Designing a minibinder against Bacillus cereus D-ribose pyranase

The binder covers a patch of Bacillus cereus D-ribose pyranase where a helix runs through a loop into a strand.

The target sequence is: MKKHGVLNSEIAAVLASLGHTDTIVIADCGLPIPDGVKRIDLAVEIGKPSFLDVLQVVADDMAIEKVTLAEEVINNNAEVNKEIELKLIEPAFEYVSHEQFKEHTKKAKAIIRTGEATPYANVILHAGVIF

The starting binder, 69 residues in three helices, is: MSEDEREIERLVRELRRILPSLPPEAQELARRVIHRYELYREGMISESAEQLRRRVEVVKRHAERLANQ

A model of the two together, with the target as the first chain:
Amino acid sequence: MKKHGVLNSEIAAVLASLGHTDTIVIADCGLPIPDGVKRIDLAVEIGKPSFLDVLQVVADDMAIEKVTLAEEVINNNAEVNKEIELKLIEPAFEYVSHEQFKEHTKKAKAIIRTGEATPYANVILHAGVIF
Amino acid sequence: MSEDEREIERLVRELRRILPSLPPEAQELARRVIHRYELYREGMISESAEQLRRRVEVVKRHAERLANQ
């Protein structure tokens, strides 16, 4: 049995395969997932699991050098934006329009769908290195 | 020096001053953001001054809340 790290086998496999600058997405329940992008659907019901709970687990097991957010989150979900900033101090932050955010998700290695139902609760995580 | 950079300096100075009195979780957050500011000053990160100021503010405000619990 694993002692540490992500227990979900689909997430663990993706994280283990990431190369430098590859991306993954953690999404609210409403984000469109483009055709051809791997969907890891964790949503059980509205609100479960939360975006922040999934972010915590992934961020603890992934080297992250940059994060991309929709700029709309700043004014429309300030609490989620604040919590992301508190969890991810070292990565650089990039804010783009929600439309550009959706375009960027097309090249993600996977999109992890949560049950989060608050607006713009989505993040693109850019893989860093540990060396 | 820009207005954002002057504000970051003020926030970091205050954060360093209160650091010894912060609870352990808040001390860790403070050290991490101060280190990020040091990297910014050395030209080692490309984050904008405006974004760094907001991040320092968020950490400082949160650290103060933890200290008041």

All structures here are computed rather than measured, as is every verdict on whether binding improves, worsens or holds. Each step alters the template, meaning the best design so far.

Problem. Binder Leu29, in helix 2, rests against target Ile89. What does L29V do?

Solution. Predicted affinity falls sharply, and no reliable binding pose emerges. Valine is shorter and branches at its beta carbon, which may suit both the packing and the helix poorly.

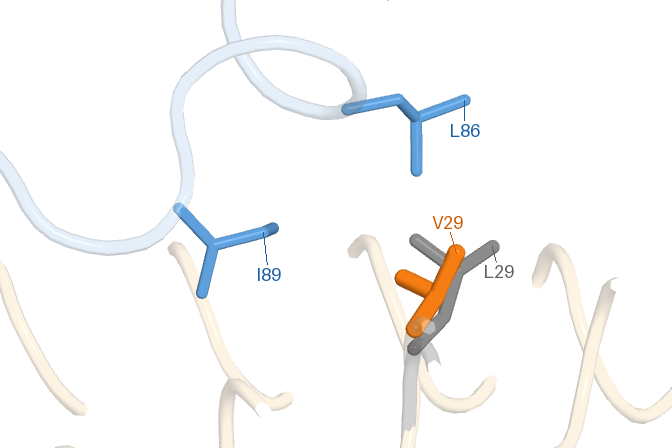
L29V beside target Leu86 and Ile89, with the old side chain gray, the new one orange and target residues blue. These views use one predicted model apiece and draw its polar contacts as dashes; some don't hold up in repeat predictions, and the text doesn't count them.

Problem. Binder Arg32, also in helix 2, touches target Ile89 and forms a salt bridge with Glu90. How does R32K fare?

Solution. Predicted binding is weaker, with the pose uncertain. Lysine keeps the charge, so arginine's reach or its broad guanidinium group probably matters.

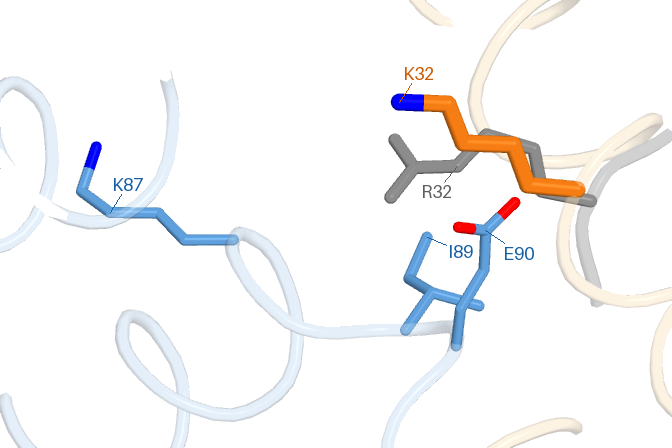
R32K with target Lys87, Ile89 and Glu90.

Problem. In helix 3, binder Arg55 hydrogen-bonds to the backbone of target Leu88, Ile89 and Pro91, and lies against Ile89 and Phe93. What follows from R55Q?

Solution. Predicted affinity decreases, and the binder cannot be placed reliably. Shorter, neutral glutamine may be a poorer partner for the loop's carbonyl oxygens.

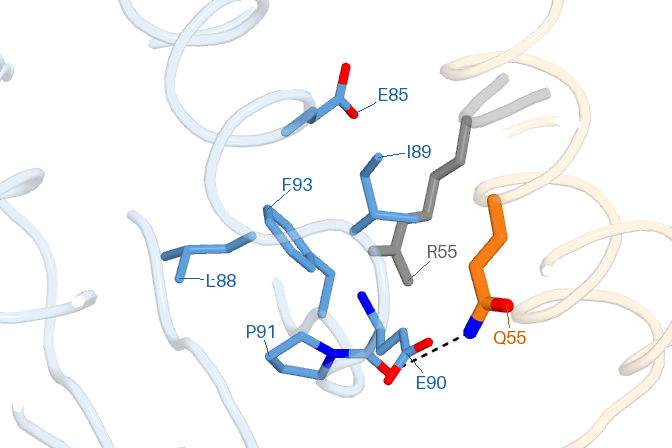
R55Q with target Leu88, Ile89, Pro91 and Phe93.

Problem. Binder Ile8, in helix 1, has no consistent target contact, while His62, in helix 3, meets target Leu86. What happens with I8L and H62F together?

Solution. The pair is predicted to diminish binding greatly. No dependable pose remains, and this step cannot divide the blame.

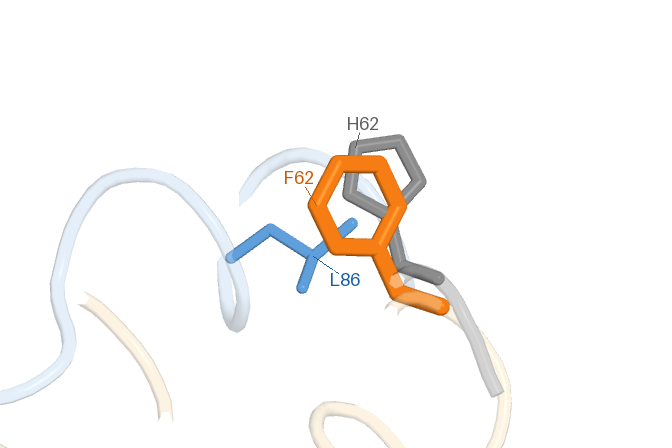
H62F with target Leu86.

Problem. What if L29I puts an isomer in place of the binder leucine touching target Ile89?

Solution. Predicted affinity falls steeply, leaving the pose unresolved. Isoleucine matches leucine in size but shares valine's beta branch, so shape is the likelier trouble.

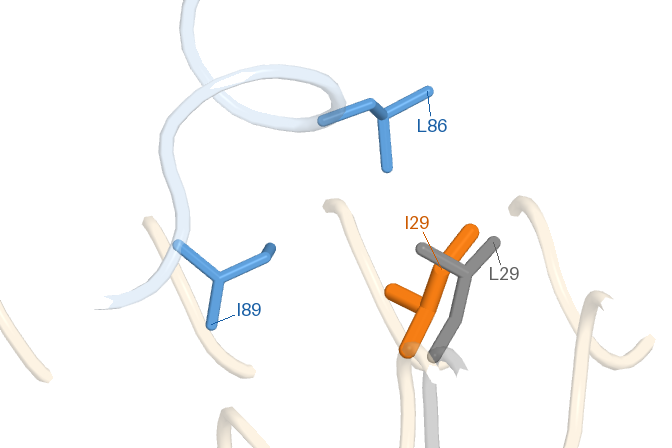
L29I with target Leu86 and Ile89.

Problem. Binder Arg55 donates hydrogen bonds to the target loop's backbone. What does R55K bring?

Solution. Predicted affinity rises greatly, and this design becomes the template. Lys55 bonds to the backbone of target Ile89 and Pro91 and leans on Ile89, although the Leu88 bond goes and binder Leu29 loses touch with Ile89. A compact ammonium group may fit among these carbonyls better than guanidinium does.

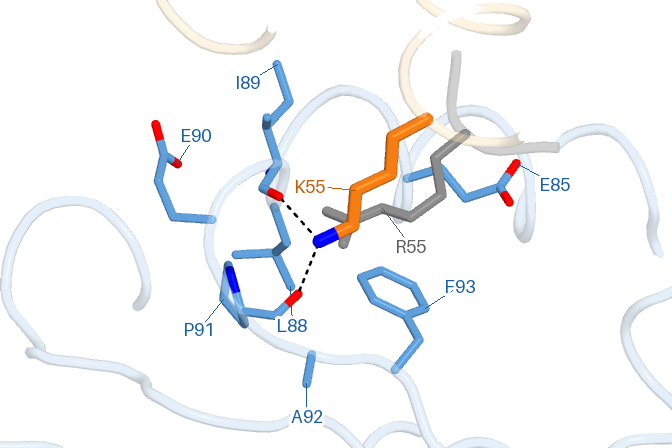
R55K with target Leu88, Ile89, Pro91 and Phe93.

Problem. Binder Arg36, in helix 2, lies along target Glu90 and hydrogen-bonds to its backbone. What comes of R36Y?

Solution. Predicted binding is about the same, so the template stays. Tyr36 keeps the packing without the bond. Among other shifts, binder Glu47 takes over from Gln51 in bonding to the backbone of target Phe93, so gains and losses may cancel.

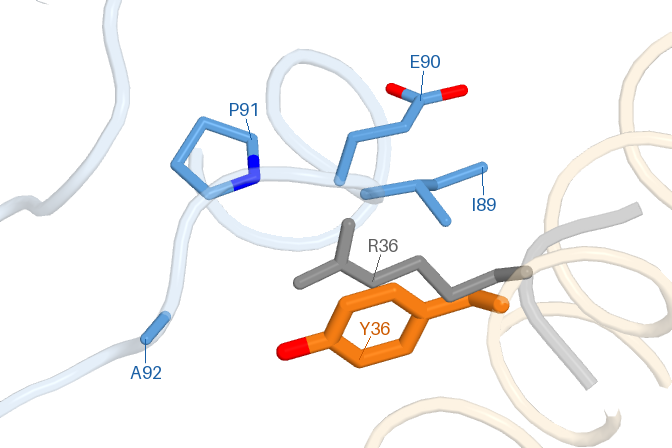
R36Y with target Ile89, Glu90, Pro91 and Ala92.

Problem. Binder Lys55 holds the backbone of target Ile89 and Pro91, while binder Arg65, later in helix 3, sits near the like charge of target Lys82. What do K55Y and R65W do?

Solution. Predicted affinity hardly moves, and neither is kept. The binder adopts a different pose, with Tyr55 hydrogen-bonding to target Glu85 and touching Phe93 and Tyr95, and Trp65 meeting target Asn75. Similar predictions can thus conceal different interfaces.

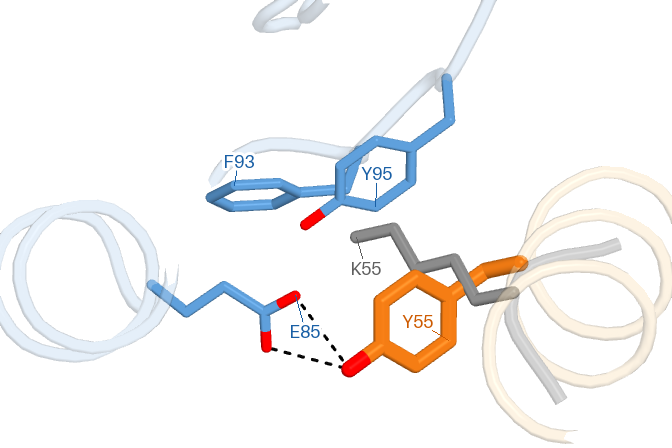
K55Y with target Glu85, Phe93 and Tyr95, the old binder laid onto the new pose.

Problem. Binder Gln51, in helix 3, bonds to the backbone of target Phe93, and binder His62 touches target Leu86. How do Q51I and H62F fare?

Solution. Predicted binding is slightly weaker. Ile51 rests on Phe93 and Phe62 on Leu86. Isoleucine's side chain cannot hydrogen-bond, though a new bond from binder Glu47 to the Phe93 backbone may partly compensate. Neither replacement is isolated here.

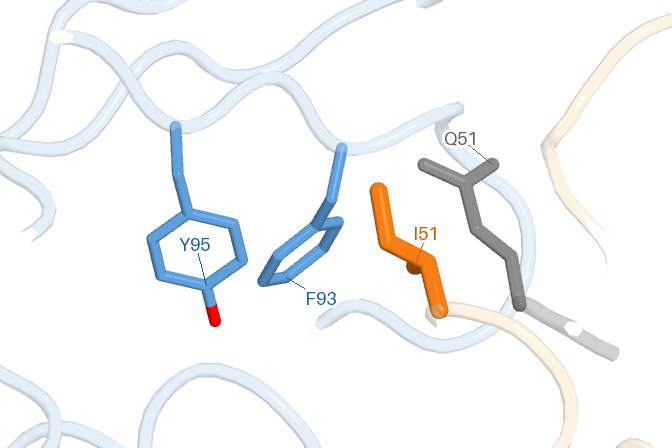
Q51I with target Phe93 and Tyr95.

Problem. Binder Arg32 now bonds to the backbone of target Lys87 besides engaging Ile89 and Glu90, and binder His62 still meets target Leu86. What about R32L with H62M?

Solution. Predicted affinity decreases greatly, with no trustworthy pose. Leucine cannot form the salt bridge, a plausible cost, but methionine may contribute too.

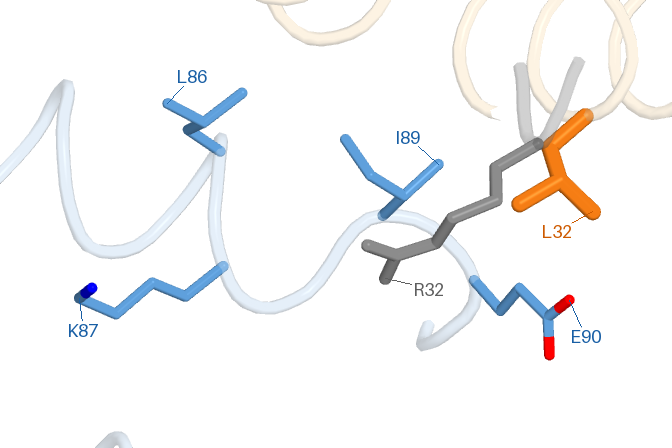
R32L with target Leu86, Lys87, Ile89 and Glu90.

Problem. Binder Arg54, in helix 3, forms a salt bridge with target Glu85. What is the effect of R54N?

Solution. Predicted binding is far weaker, and the binder's placement is uncertain. Asparagine removes the charge and tends to be unfavorable within helices, and either could be responsible.

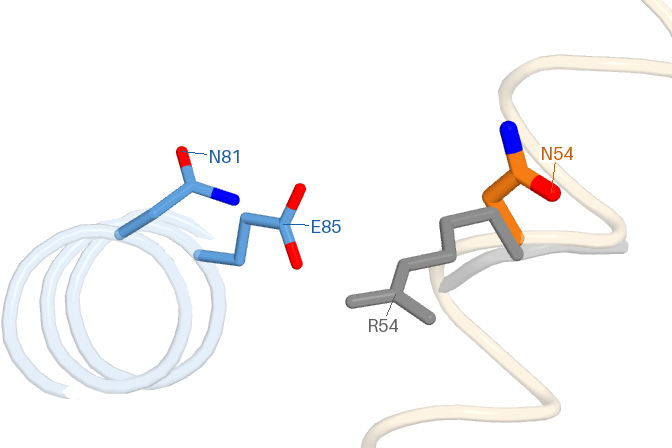
R54N with target Asn81 and Glu85.

Problem. Binder His62 lies against target Leu86. What does H62F do alone?

Solution. Predicted affinity falls, so the template keeps histidine. Phe62 touches the same leucine, and the contacts do not explain the loss.

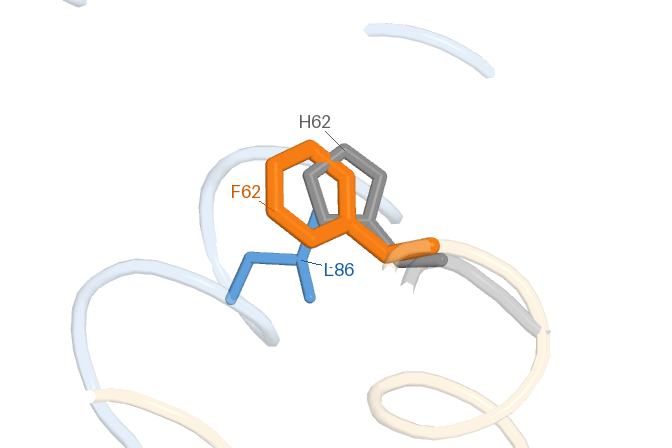
H62F with target Leu86.

Problem. With binder Gln51 bonded to the backbone of target Phe93 and binder His62 against target Leu86, what follows from Q51N plus H62F?

Solution. Predicted affinity increases, and both replacements enter the template. Asn51 keeps the backbone bond and adds contact with target Tyr95, while Phe62 stays on Leu86. Binder Glu47 engages target Ala92 and Phe93, and binder Leu29 regains target Ile89, though the Arg32 backbone bond and Arg54 salt bridge go. Since H62F alone is unfavorable, Asn51 appears to drive the gain in this pairing, perhaps because its shorter amide fits the strand more closely.

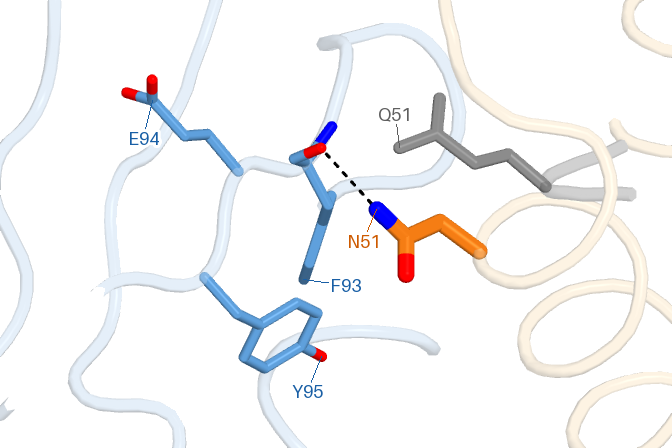
Q51N with target Phe93, Glu94 and Tyr95.

Problem. Binder Leu29 again touches target Ile89. What happens with L29W?

Solution. This replacement is predicted to diminish binding. Trp29 reaches target Leu86 as well as Ile89, but amid other rearrangements binder Asn51, Lys55 and Val59 lose their packing against target Tyr95, Phe93 and Ile89, respectively. The large ring may unsettle the seating of helix 3.

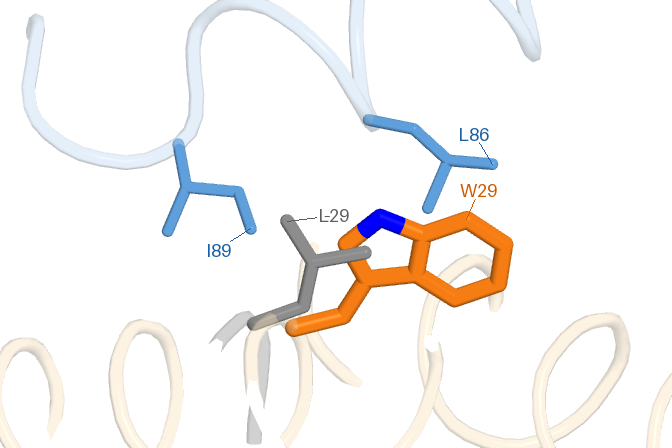
L29W with target Leu86 and Ile89.

Problem. Binder Val59, in helix 3, also sits against target Ile89. How does V59A fare?

Solution. Predicted affinity falls a long way. Ala59 only grazes target Leu86, and binder Val33 loses Ile89 too. Valine's bulk probably supports the hydrophobic cluster around that isoleucine.

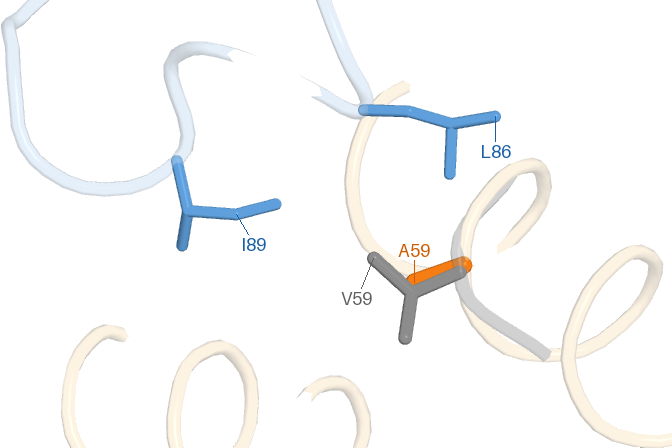
V59A with target Leu86 and Ile89.

Problem. Binder Glu3, Gln27 and Arg61, in helices 1, 2 and 3, make no lasting target contact. What do E3A, Q27R and R61E do together?

Solution. They are predicted to boost binding, and all three join the template. Glu61 forms a salt bridge with target Lys82, while Ala3 and Arg27 stay off the interface. Binder Arg65 no longer sits close to Lys82, and binder Val59 loses contact with target Ile89. Better charge pairing is a likely reason for the gain, though R61E is not tested alone.

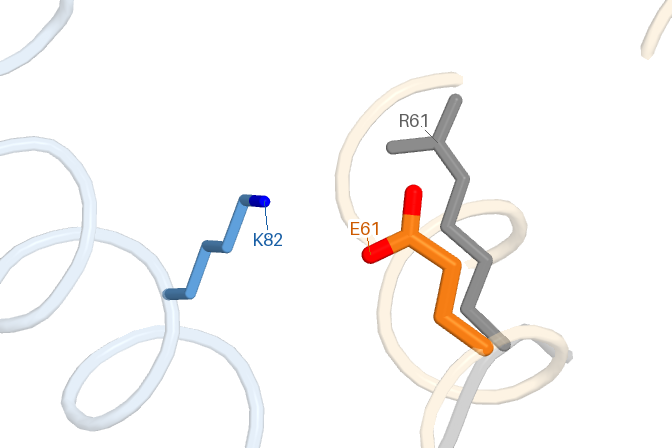
R61E with target Lys82.

Problem. Binder Arg27 has no regular partner on the target. What does reverting it with R27Q do?

Solution. Predicted affinity is essentially unchanged, and the template retains arginine. Gln27 finds no partner either, suggesting that the previous gain comes from R61E, E3A or both.

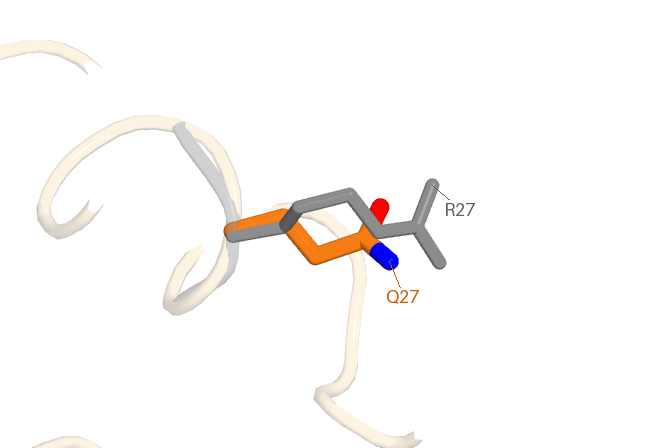
R27Q, with no target residue near enough to draw.

Problem. Binder Arg32 touches target Ile89 and pairs with Glu90, while binder Phe62 covers target Leu86. What comes of R32H with F62V?

Solution. Predicted binding is much weaker, and no convincing pose appears. Short, mostly neutral histidine probably cannot sustain the salt bridge, and valine may cover Leu86 poorly, but their effects cannot be separated.

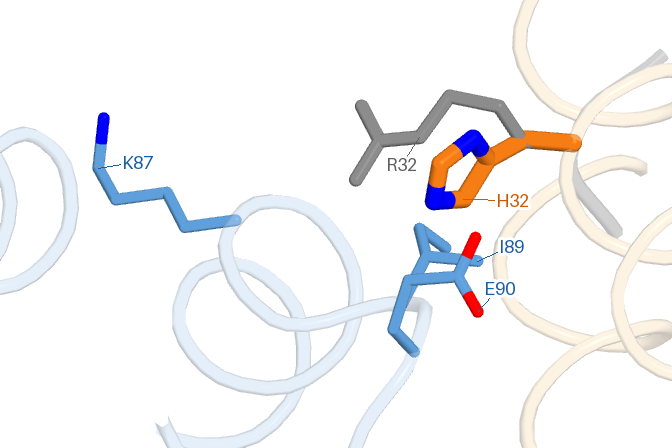
R32H with target Lys87, Ile89 and Glu90.

Problem. Binder Leu29 and Val33 touch target Ile89, and Glu47, in a binder loop, rests on target Ala92 and bonds to the Phe93 backbone. What do L29M, V33W and E47Y do?

Solution. Predicted affinity holds roughly level, and the template stands. In a shifted pose, Met29 meets target Leu86 and Ile89, Trp33 merely brushes Ile89 and Glu90, and Tyr47 touches Ala92 and bonds to the Glu90 backbone. Binder Arg36 loses its own bond there, so the changes may offset one another.

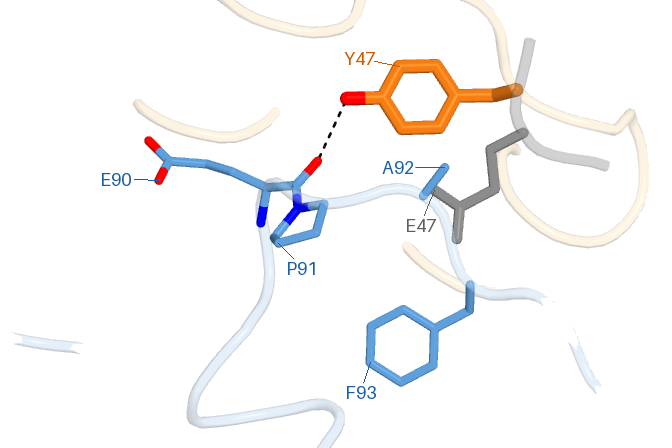
E47Y with target Glu90, Pro91, Ala92 and Phe93.

The best design overall carries E3A, Q27R, Q51N, R55K, R61E and H62F, and its predicted binding is far stronger than that of the start, with a confidently modelled interface.

Its sequence is: MSADEREIERLVRELRRILPSLPPEARELARRVIHRYELYREGMISESAENLRRKVEVVKEFAERLANQ

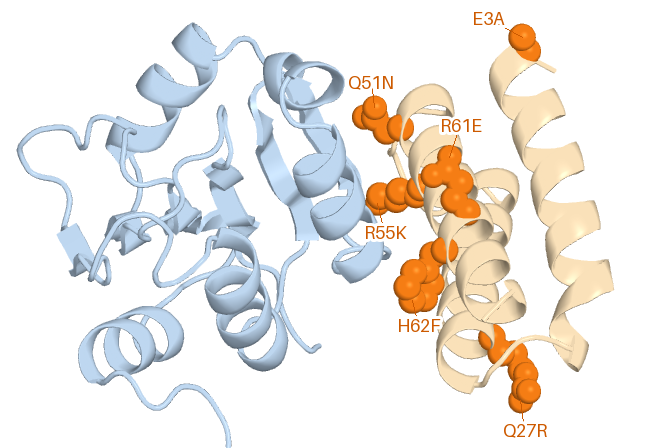
The final complex, with the target pale blue, the binder pale orange and side chains that differ from the start as orange spheres.

What, then, does this target want? The predictions favor hydrophobic packing around target Ile89 and Leu86, supplied by binder Leu29, Val33, Val58 and Phe62 and probably supported by Val59, with Phe62 part of a gain only alongside Asn51. They also favor hydrogen bonds to exposed target backbone: binder Lys55 and Arg36 along the loop, and Asn51 and Glu47 along the strand, though positions 36 and 47 seem more tolerant. Opposite charges flank the packing, with binder Arg32 facing target Glu90 and binder Glu61 facing target Lys82.

On the binder, the predictions argue against beta-branched residues or tryptophan at 29, giving up arginine at 32, asparagine at 54, glutamine at 55 and alanine at 59.